# Side-chain preferences at the interface between a nanobody and a HEPN domain protein

The starting design was a nanobody that sat across a helical stretch and the neighbouring loops of its target, a HEPN domain protein from Bacillota.

Target sequence: MDLASAEHLLNMHPTPMEVICYHCQQSAEKYLKSYLVLRGKNPPKTHDLDELCKLCSETHDGFGKVADHCSDLTAYGVQTRYPMGLTLEERDTSQALNGARAIREFILALAAELAG

Starting nanobody: QVQLQESGGGLVQPGGSLRLSCAASGLTFNKYIIGWFRQAPGKEREFVAMINIVLGRTDYADSVKGRFTISRDNGKNTVYLQMDSLKPEDTAVYYCAARNYLQKPPSGGLEGLSWGQGTQVTVSS

Predicted starting complex, target first:
């Protein structure tokens, strides 16, 4: 599970911030795609969480709550070793974790509503 | 078809200031990292500063930290480089560059960047 991996990696020294942010992006991607499948849609092959969030919002009005998290997490998918790569800081890992958790909780709540 | 247009270059005395602008078009601004490189005569193009548009995070080359400030105006699709305490060593053509962070860059080189035409900055006593 990507989010559990990100949380475990926080205890490493030096902290592997790129890997943590990557797992957070992957977790959010998987939850958004799972929601599309639950709604009978075929999720596109993309790492752009804004695109996935927009598609999810076509079936539910509440995705505005996680839209900024989707934008941030998509940006964290940027490879940092290339030209103009961003040097990550601890605040980036905290923001990525908070966003991934928020998306997970939101999607799980929606899935529970559909089951009920 | 990203288009980047630099402006604001010129001649300035040591210790002076300039503000460069990079107006971007043909792109979804919040999907980009935008920044500045410079190339002095006889030298390779070198990184100066960047800003991740979504995150607002900036980074700077060590040689310009504390003197240069990069910022953005999302309403105008424009990135600025405020250059203070200019030195003769800052003399170069300054290029705006943009990276779409949804695209995987080829082999880690500068080939994946979109470039402006450059603006000359000359710091001379």
């Amino acid at each position: 599970m990507d989010l559990a991996s990100a949380e475990h990696l926080l205890n490493m020294h030096p902290t592997p911030m790129e890997v943590i942010c990557y797992h957070c992006q992957q977790s959010a991607e998987k939850y958004l795609k799972s929601y599309l499948v639950l709604r009978g849609k075929n999720p596109p092959k993309t790492h752009d969480l804004d695109e996935l969030c927009k598609l999810c919002s076509e079936t539910h009005d509440g995705f505005g709550k996680v839209a900024d998290h989707c934008s941030d997490l998509t940006a964290y998918g940027v490879q940092t070793r290339y030209p103009m790569g961003l040097t990550l800081e601890e605040r980036d890992t905290s923001q990525a974790l908070n966003g991934a958790r928020a998306i997970r909780e939101f999607i799980l709540a929606l899935a529970a509503e559909l089951a009920g | 078809q990203v288009q980047l247009q630099e402006s604001g270059g010129g001649l300035v005395q040591p210790g002076g200031s300039l503000r460069l602008s990079c107006a971007a078009s043909g792109l979804t601004f919040n999907k980009y990292i935008i920044g500045w490189f410079r190339q002095a005569p006889g030298k390779e193009r070198e990184f100066v500063a960047m800003i991740n548009i979504v995150l607002g995070r900036t980074d700077y080359a060590d040689s310009v930290k504390g003197r240069f400030t990069i910022s953005r105006d999302n309403g105008k699709n424009t990135v600025y480089l405020q250059m203070d305490s200019l030195k003769p060593e800052d003399t170069a053509v300054y290029y705006c560059a943009a990276r779409n962070y949804l695209q995987k860059p080829p082999s880690g080189g500068l080939e994946g960047l979109s470039w402006g035409q450059g603006t000359q900055v000359t710091v001379s006593s």

The binder's CDR2 lay against the target's Ser71 to Tyr76 segment, while CDR3 reached from that helix to the loop carrying Tyr82, Pro83 and Met84. Binder residues Ile33, Phe37, Met50 and Leu113 surrounded target Met84. All structures and changes in binding described here were predicted by computation, and none was measured in the laboratory.

## 1. Leu55Ile

Leu55Ile, in CDR2, was predicted to destabilize the complex. Leucine had rested against target Asp72, Ala75, Tyr76 and Leu86, whereas the variant could not be placed reliably. Branching closer to the backbone may have fitted this site poorly.

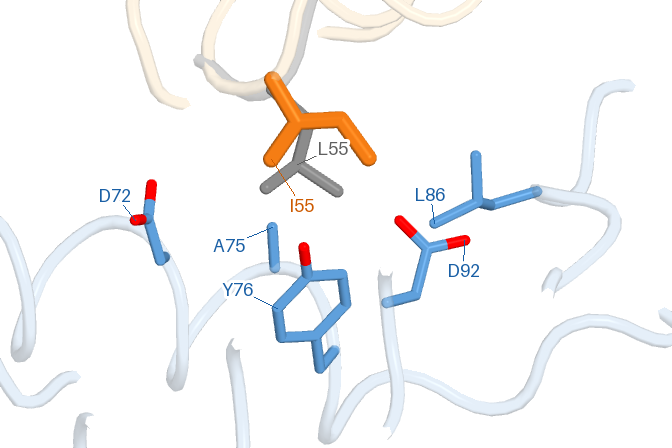
Leu55Ile, with the old side chain in gray, the new in orange, and target Asp72, Ala75, Tyr76, Leu86 and Asp92 in blue. These views use one predicted model apiece and draw its polar contacts as dashes; only those that persist from model to model count as bonds in the text.

## 2. Lys31Asn and Gly108Tyr

Lys31Asn with Gly108Tyr gave a predicted loss. In CDR1, Lys31 had formed salt bridges with target Asp48 and Asp50, while Gly108 in CDR3 had no steady partner. The variant's position was uncertain. Losing the positive charge was a plausible cause, but so was the added bulk of tyrosine.

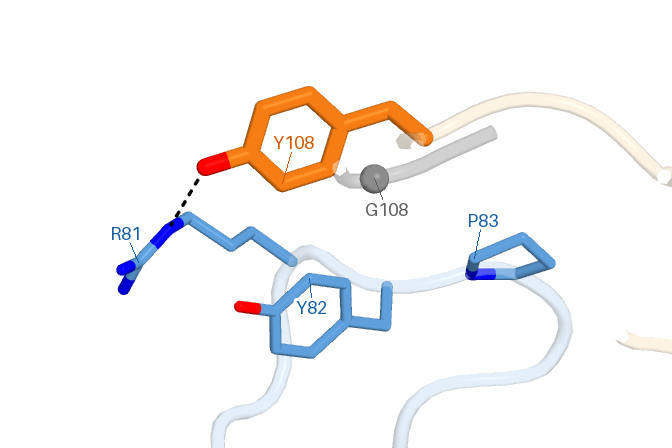
Gly108Tyr with target Arg81, Tyr82 and Pro83.

## 3. Val54Pro

Val54Pro was predicted to be harmful. Valine had touched target Ser71, and no dependable arrangement emerged with proline. Because proline restricts the backbone and lacks an amide hydrogen, it may have distorted CDR2.

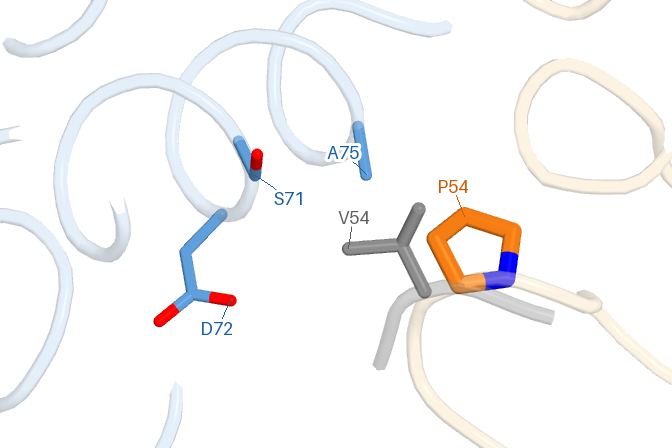
Val54Pro with target Ser71, Asp72 and Ala75.

## 4. Leu113Ile

Leu113Ile, in CDR3, was predicted to be harmless but was not kept. Leucine had touched target Pro83 and Met84, and isoleucine retained only Met84. Binder Ala97 gained contact with Met84, while binder Arg99 lost its hydrogen bond to the Pro83 backbone. These shifts may have offset each other.

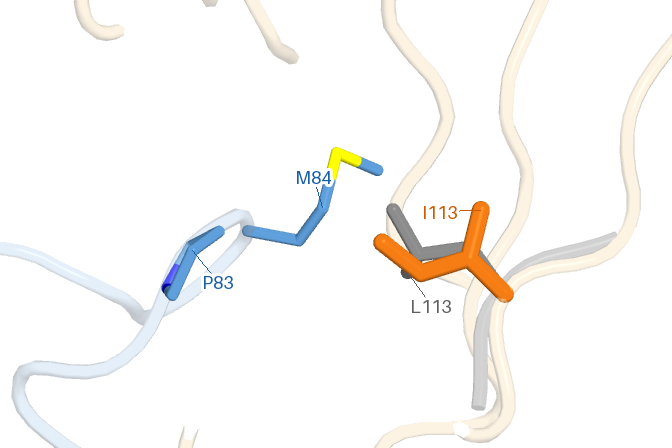
Leu113Ile with target Pro83 and Met84.

## 5. Leu55His

Leu55His produced a predicted loss. Leucine's packing between the target helix and Leu86 gave way to an uncertain binding mode. A flat, polar ring was probably a poor match for this largely nonpolar patch.

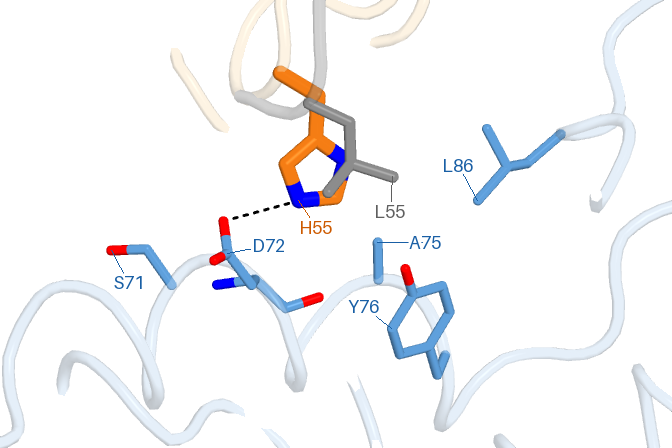
Leu55His with target Asp72, Ala75, Tyr76 and Leu86.

## 6. Leu55Met

Leu55Met was predicted to be harmful. Although methionine is hydrophobic, no reliable fit replaced leucine's against target Ala75, Tyr76 and Leu86. Taken with isoleucine and histidine, this suggested that leucine's shape mattered as well as its nonpolar character.

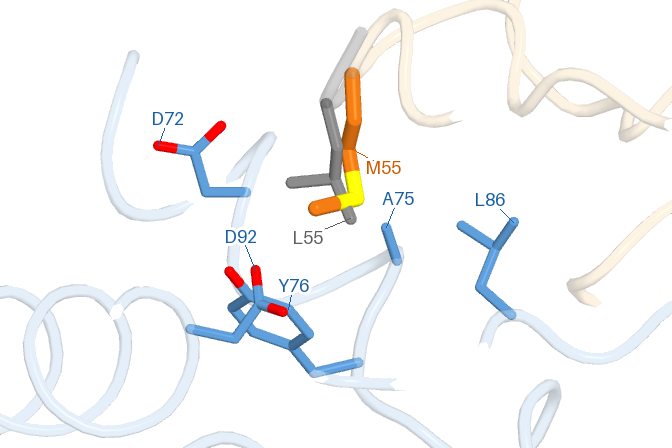
Leu55Met with target Asp72, Ala75, Tyr76 and Leu86.

## 7. Met50Leu and Leu102Arg

Together, Met50Leu and Leu102Arg were predicted to destabilize the complex. Met50 in CDR2 had contacted target Met84, and Leu102 in CDR3 had contacted target Asp48 and Thr74. Arginine might have paired with that aspartate, but the variant had no well-defined placement, and neither mutation could be singled out.

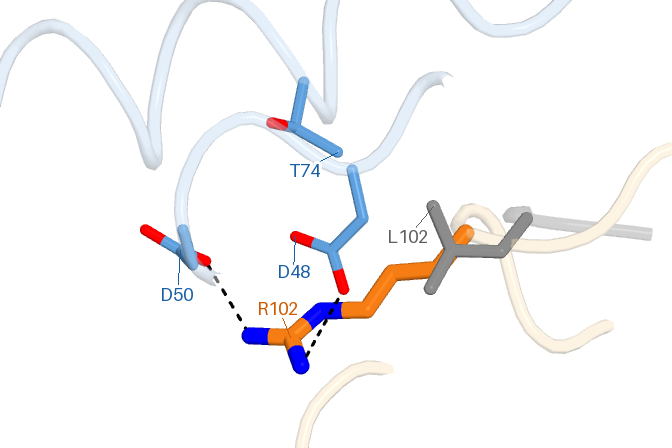
Leu102Arg with target Asp48, Asp50 and Thr74.

## 8. Ala97Trp and Tyr101Arg

Ala97Trp and Tyr101Arg, both in CDR3, brought a large predicted loss. Alanine had only grazed target Met84, while tyrosine had covered target Thr74, Ala75 and Val78. The new contacts could not be established. Tryptophan may have crowded Met84, or arginine may have suited the uncharged helical patch poorly.

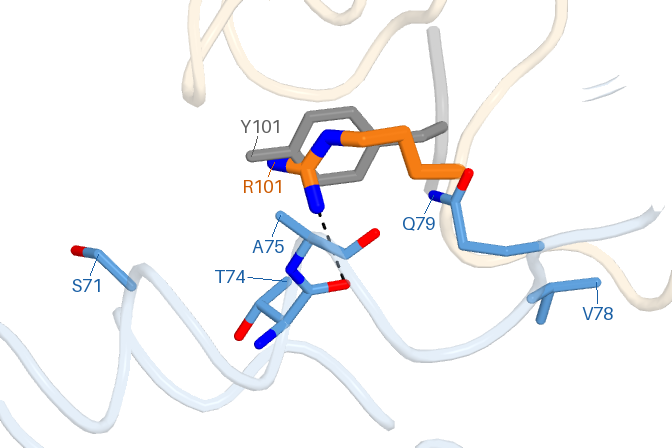
Tyr101Arg with target Thr74, Ala75 and Val78.

## 9. Arg99Tyr and Leu110Gln

The CDR3 pair Arg99Tyr and Leu110Gln was predicted to be harmful. Arginine had hydrogen-bonded to the target backbone at Gln79 and Pro83 and leaned on Tyr82, while leucine had lain against Pro83. The variant was not placed with confidence, so lost hydrogen bonding and lost nonpolar packing both remained possible explanations.

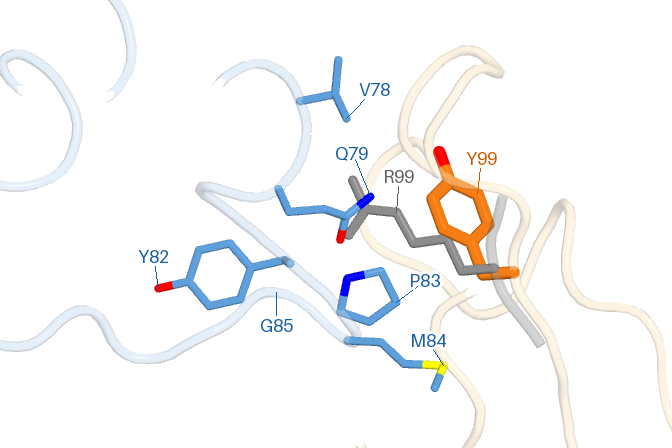
Arg99Tyr with target Gln79, Tyr82 and Pro83.

## 10. Arg99Lys

Arg99Lys was predicted to be neutral. Lysine exchanged arginine's contacts for a hydrogen bond to the backbone of target Arg81, and binder Pro105 lost touch with target Tyr82. A flexible, positive hydrogen-bond donor appeared sufficient here. The starting nanobody remained the best design so far.

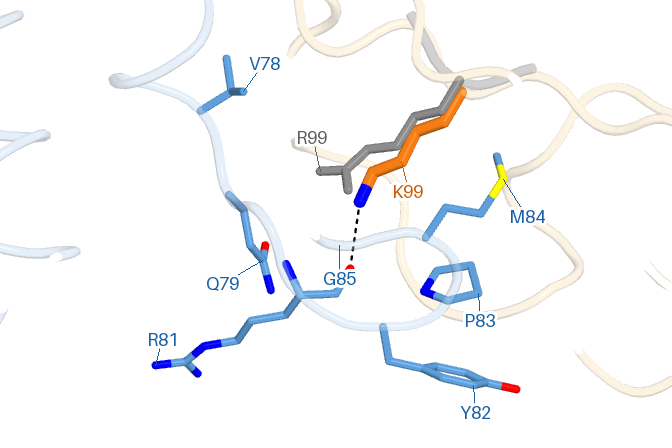
Arg99Lys with target Gln79, Arg81, Tyr82 and Pro83.

## 11. Asn52Trp

Asn52Trp, in CDR2, was predicted to stabilize the complex and was carried forward. Asparagine had scarcely reached target Ala75. Tryptophan lay against target Ala75, Val78, Gly85 and Leu86 and hydrogen-bonded to the Met84 backbone. The indole probably filled unused space between helix and loop, outweighing the loss of a salt bridge between binder Arg57 and target Glu89.

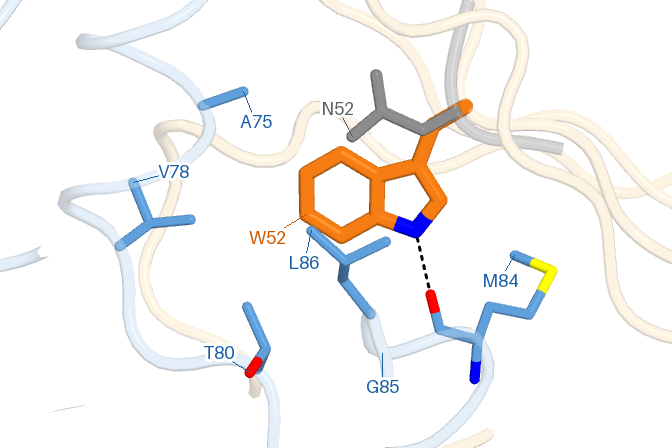
Asn52Trp with target Ala75, Val78, Met84, Gly85 and Leu86.

## 12. Met50His

Met50His left predicted binding essentially unchanged and was not adopted. Histidine preserved methionine's contact with target Met84 and added a hydrogen bond to the backbone of target Gly85. The cost of burying a polar ring may have cancelled that bond's benefit.

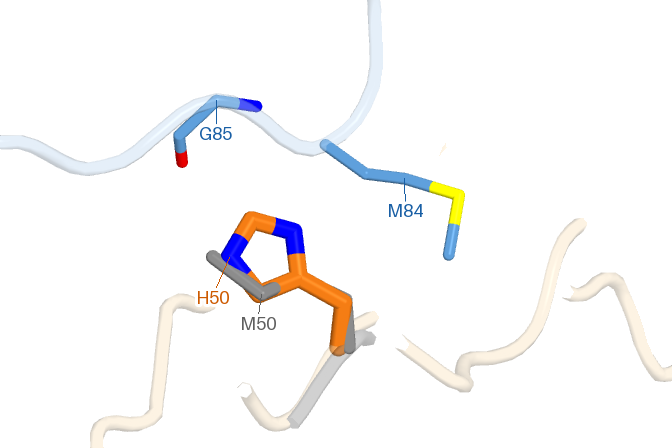
Met50His with target Met84 and Gly85.

## 13. Tyr101Phe and Gly109Asp

Tyr101Phe with Gly109Asp gave a predicted gain, and both entered the best design so far. Phenylalanine kept tyrosine's contacts with target Thr74, Ala75 and Val78, suggesting that the hydroxyl was dispensable. Aspartate settled against target Pro83, which glycine had only brushed. Either CDR3 mutation, or both, could have been responsible.

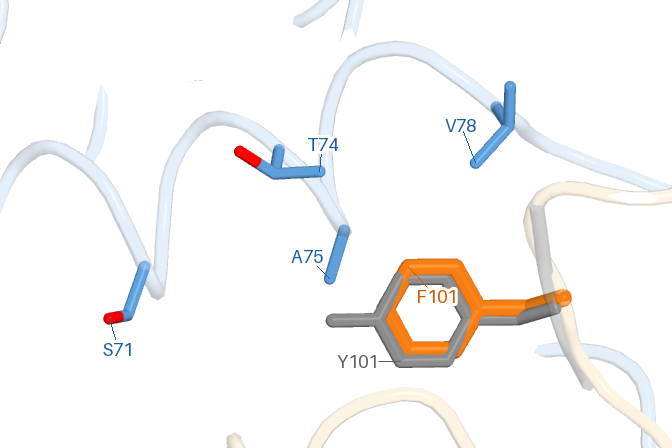
Tyr101Phe with target Ser71, Thr74, Ala75 and Val78.

## 14. Ser107Asn

Ser107Asn was predicted to make no appreciable difference and was not retained. Neither residue made lasting contact with the target in this trial, which probably explains why CDR3 tolerated the exchange of small polar side chains.

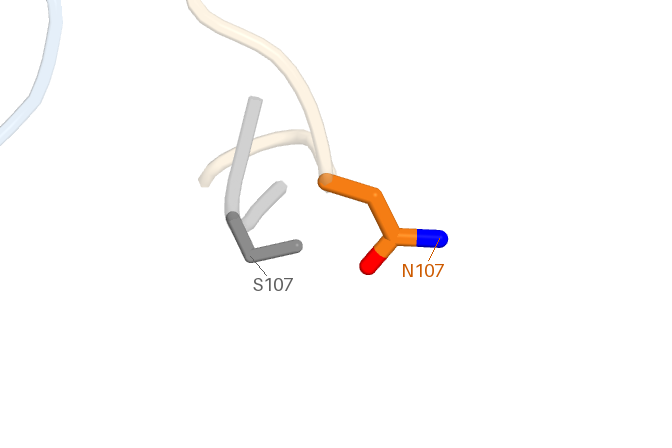
Ser107Asn, with no target residue near enough to be drawn.

## 15. Phe101Ile and Leu113Lys

Phe101Ile and Leu113Lys were predicted to destabilize the complex severely. Isoleucine kept target Ala75 but lost Thr74 and Val78, and lysine gave up leucine's contact with target Met84. Binder Phe37 also parted from Met84, and binder Leu102 from Thr74. New contacts by binder Lys31, Trp52 and Arg57 apparently did not make up for thinner packing on both helix and loop, though each mutation's share was unknown.

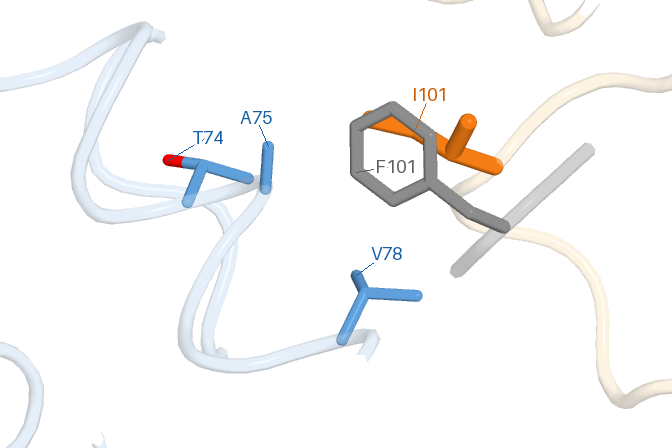
Phe101Ile with target Thr74, Ala75 and Val78.

## 16. Pro105Ile

Pro105Ile was predicted to be helpful and was kept. Proline had touched target Tyr82, whereas isoleucine met Pro83. Binder Gly108 gained a backbone-to-backbone hydrogen bond with Tyr82, and binder Arg99 gained packing against target Thr80 and a hydrogen bond to the Arg81 backbone. Meanwhile, binder Asp109 left Pro83, and binder Arg57 lost a hydrogen bond to the backbone of target Thr87. Removing proline's constraint may have let CDR3 follow the target loop more closely.

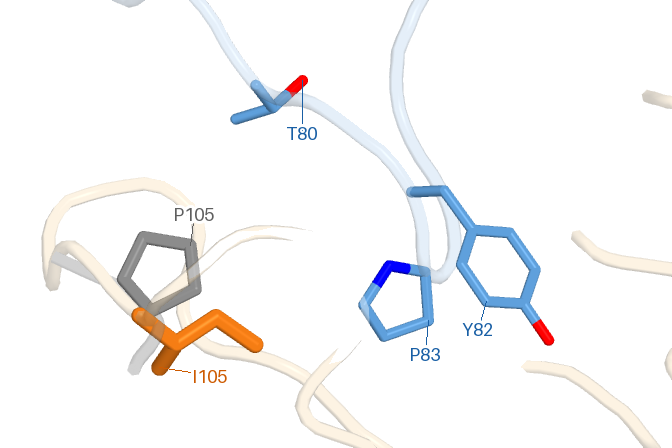
Pro105Ile with target Thr80, Tyr82 and Pro83.

## 17. Gly108Asp and Leu113Arg

Gly108Asp with Leu113Arg caused a large predicted loss. Neither new residue engaged the target steadily, so glycine's backbone bond to target Tyr82 and leucine's packing against Pro83 and Met84 disappeared. Binder Arg99 also lost its hold on target Thr80, Arg81 and Pro83. As in trial 15, a charge at binder position 113 may have been unwelcome, although replacing the flexible glycine could also have disturbed CDR3.

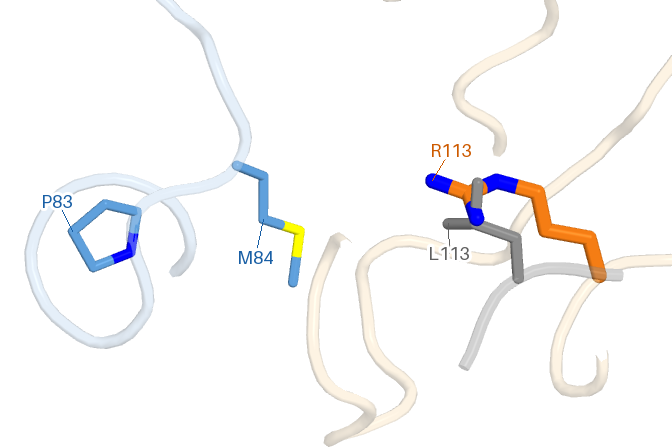
Leu113Arg with target Pro83 and Met84.

## The final design and what the target favored

The best design overall came from trial 16. It carried Asn52Trp, Tyr101Phe, Pro105Ile and Gly109Asp, and showed a large predicted gain over the start, with a confidently modelled interface.

Final nanobody: QVQLQESGGGLVQPGGSLRLSCAASGLTFNKYIIGWFRQAPGKEREFVAMIWIVLGRTDYADSVKGRFTISRDNGKNTVYLQMDSLKPEDTAVYYCAARNFLQKIPSGDLEGLSWGQGTQVTVSS

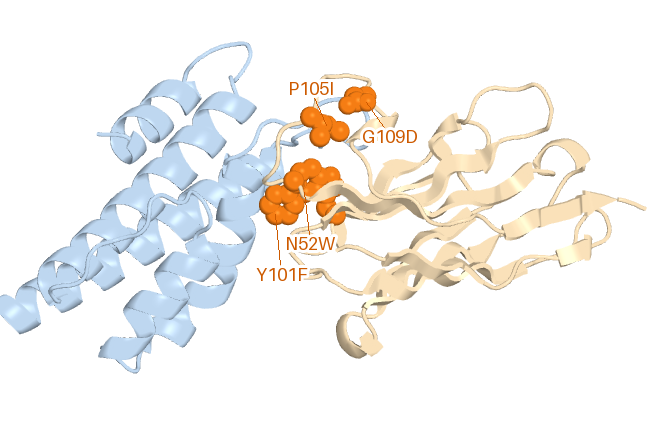
The final complex, with the target in pale blue, the binder in pale orange and the side chains that differ from the start as orange spheres.

Along the target helix, the predictions favored closely fitting nonpolar side chains on the binder: leucine at 55, valine rather than proline at 54, and tryptophan at 52 to bridge helix and loop. An aromatic ring at 101 also appeared preferable, although it was only changed alongside other mutations.

Around target Pro83 and Met84, they favored isoleucine at binder position 105 and leucine or isoleucine at 113, supported by Ile33, Phe37 and Leu110, with methionine or histidine at 50. The binder's polar contacts came from arginine or lysine at 99 and the backbone of Gly108, which bonded to the target loop's backbone, and from Lys31 and Arg57, which met acidic target residues.

The predictions argued against isoleucine, histidine or methionine at binder position 55 and proline at 54. More tentatively, because the evidence came from paired mutations, they disfavored removing the charge of Lys31, enlarging Gly108, or placing a positive charge at 101 or 113, where the binder faced largely nonpolar target surface.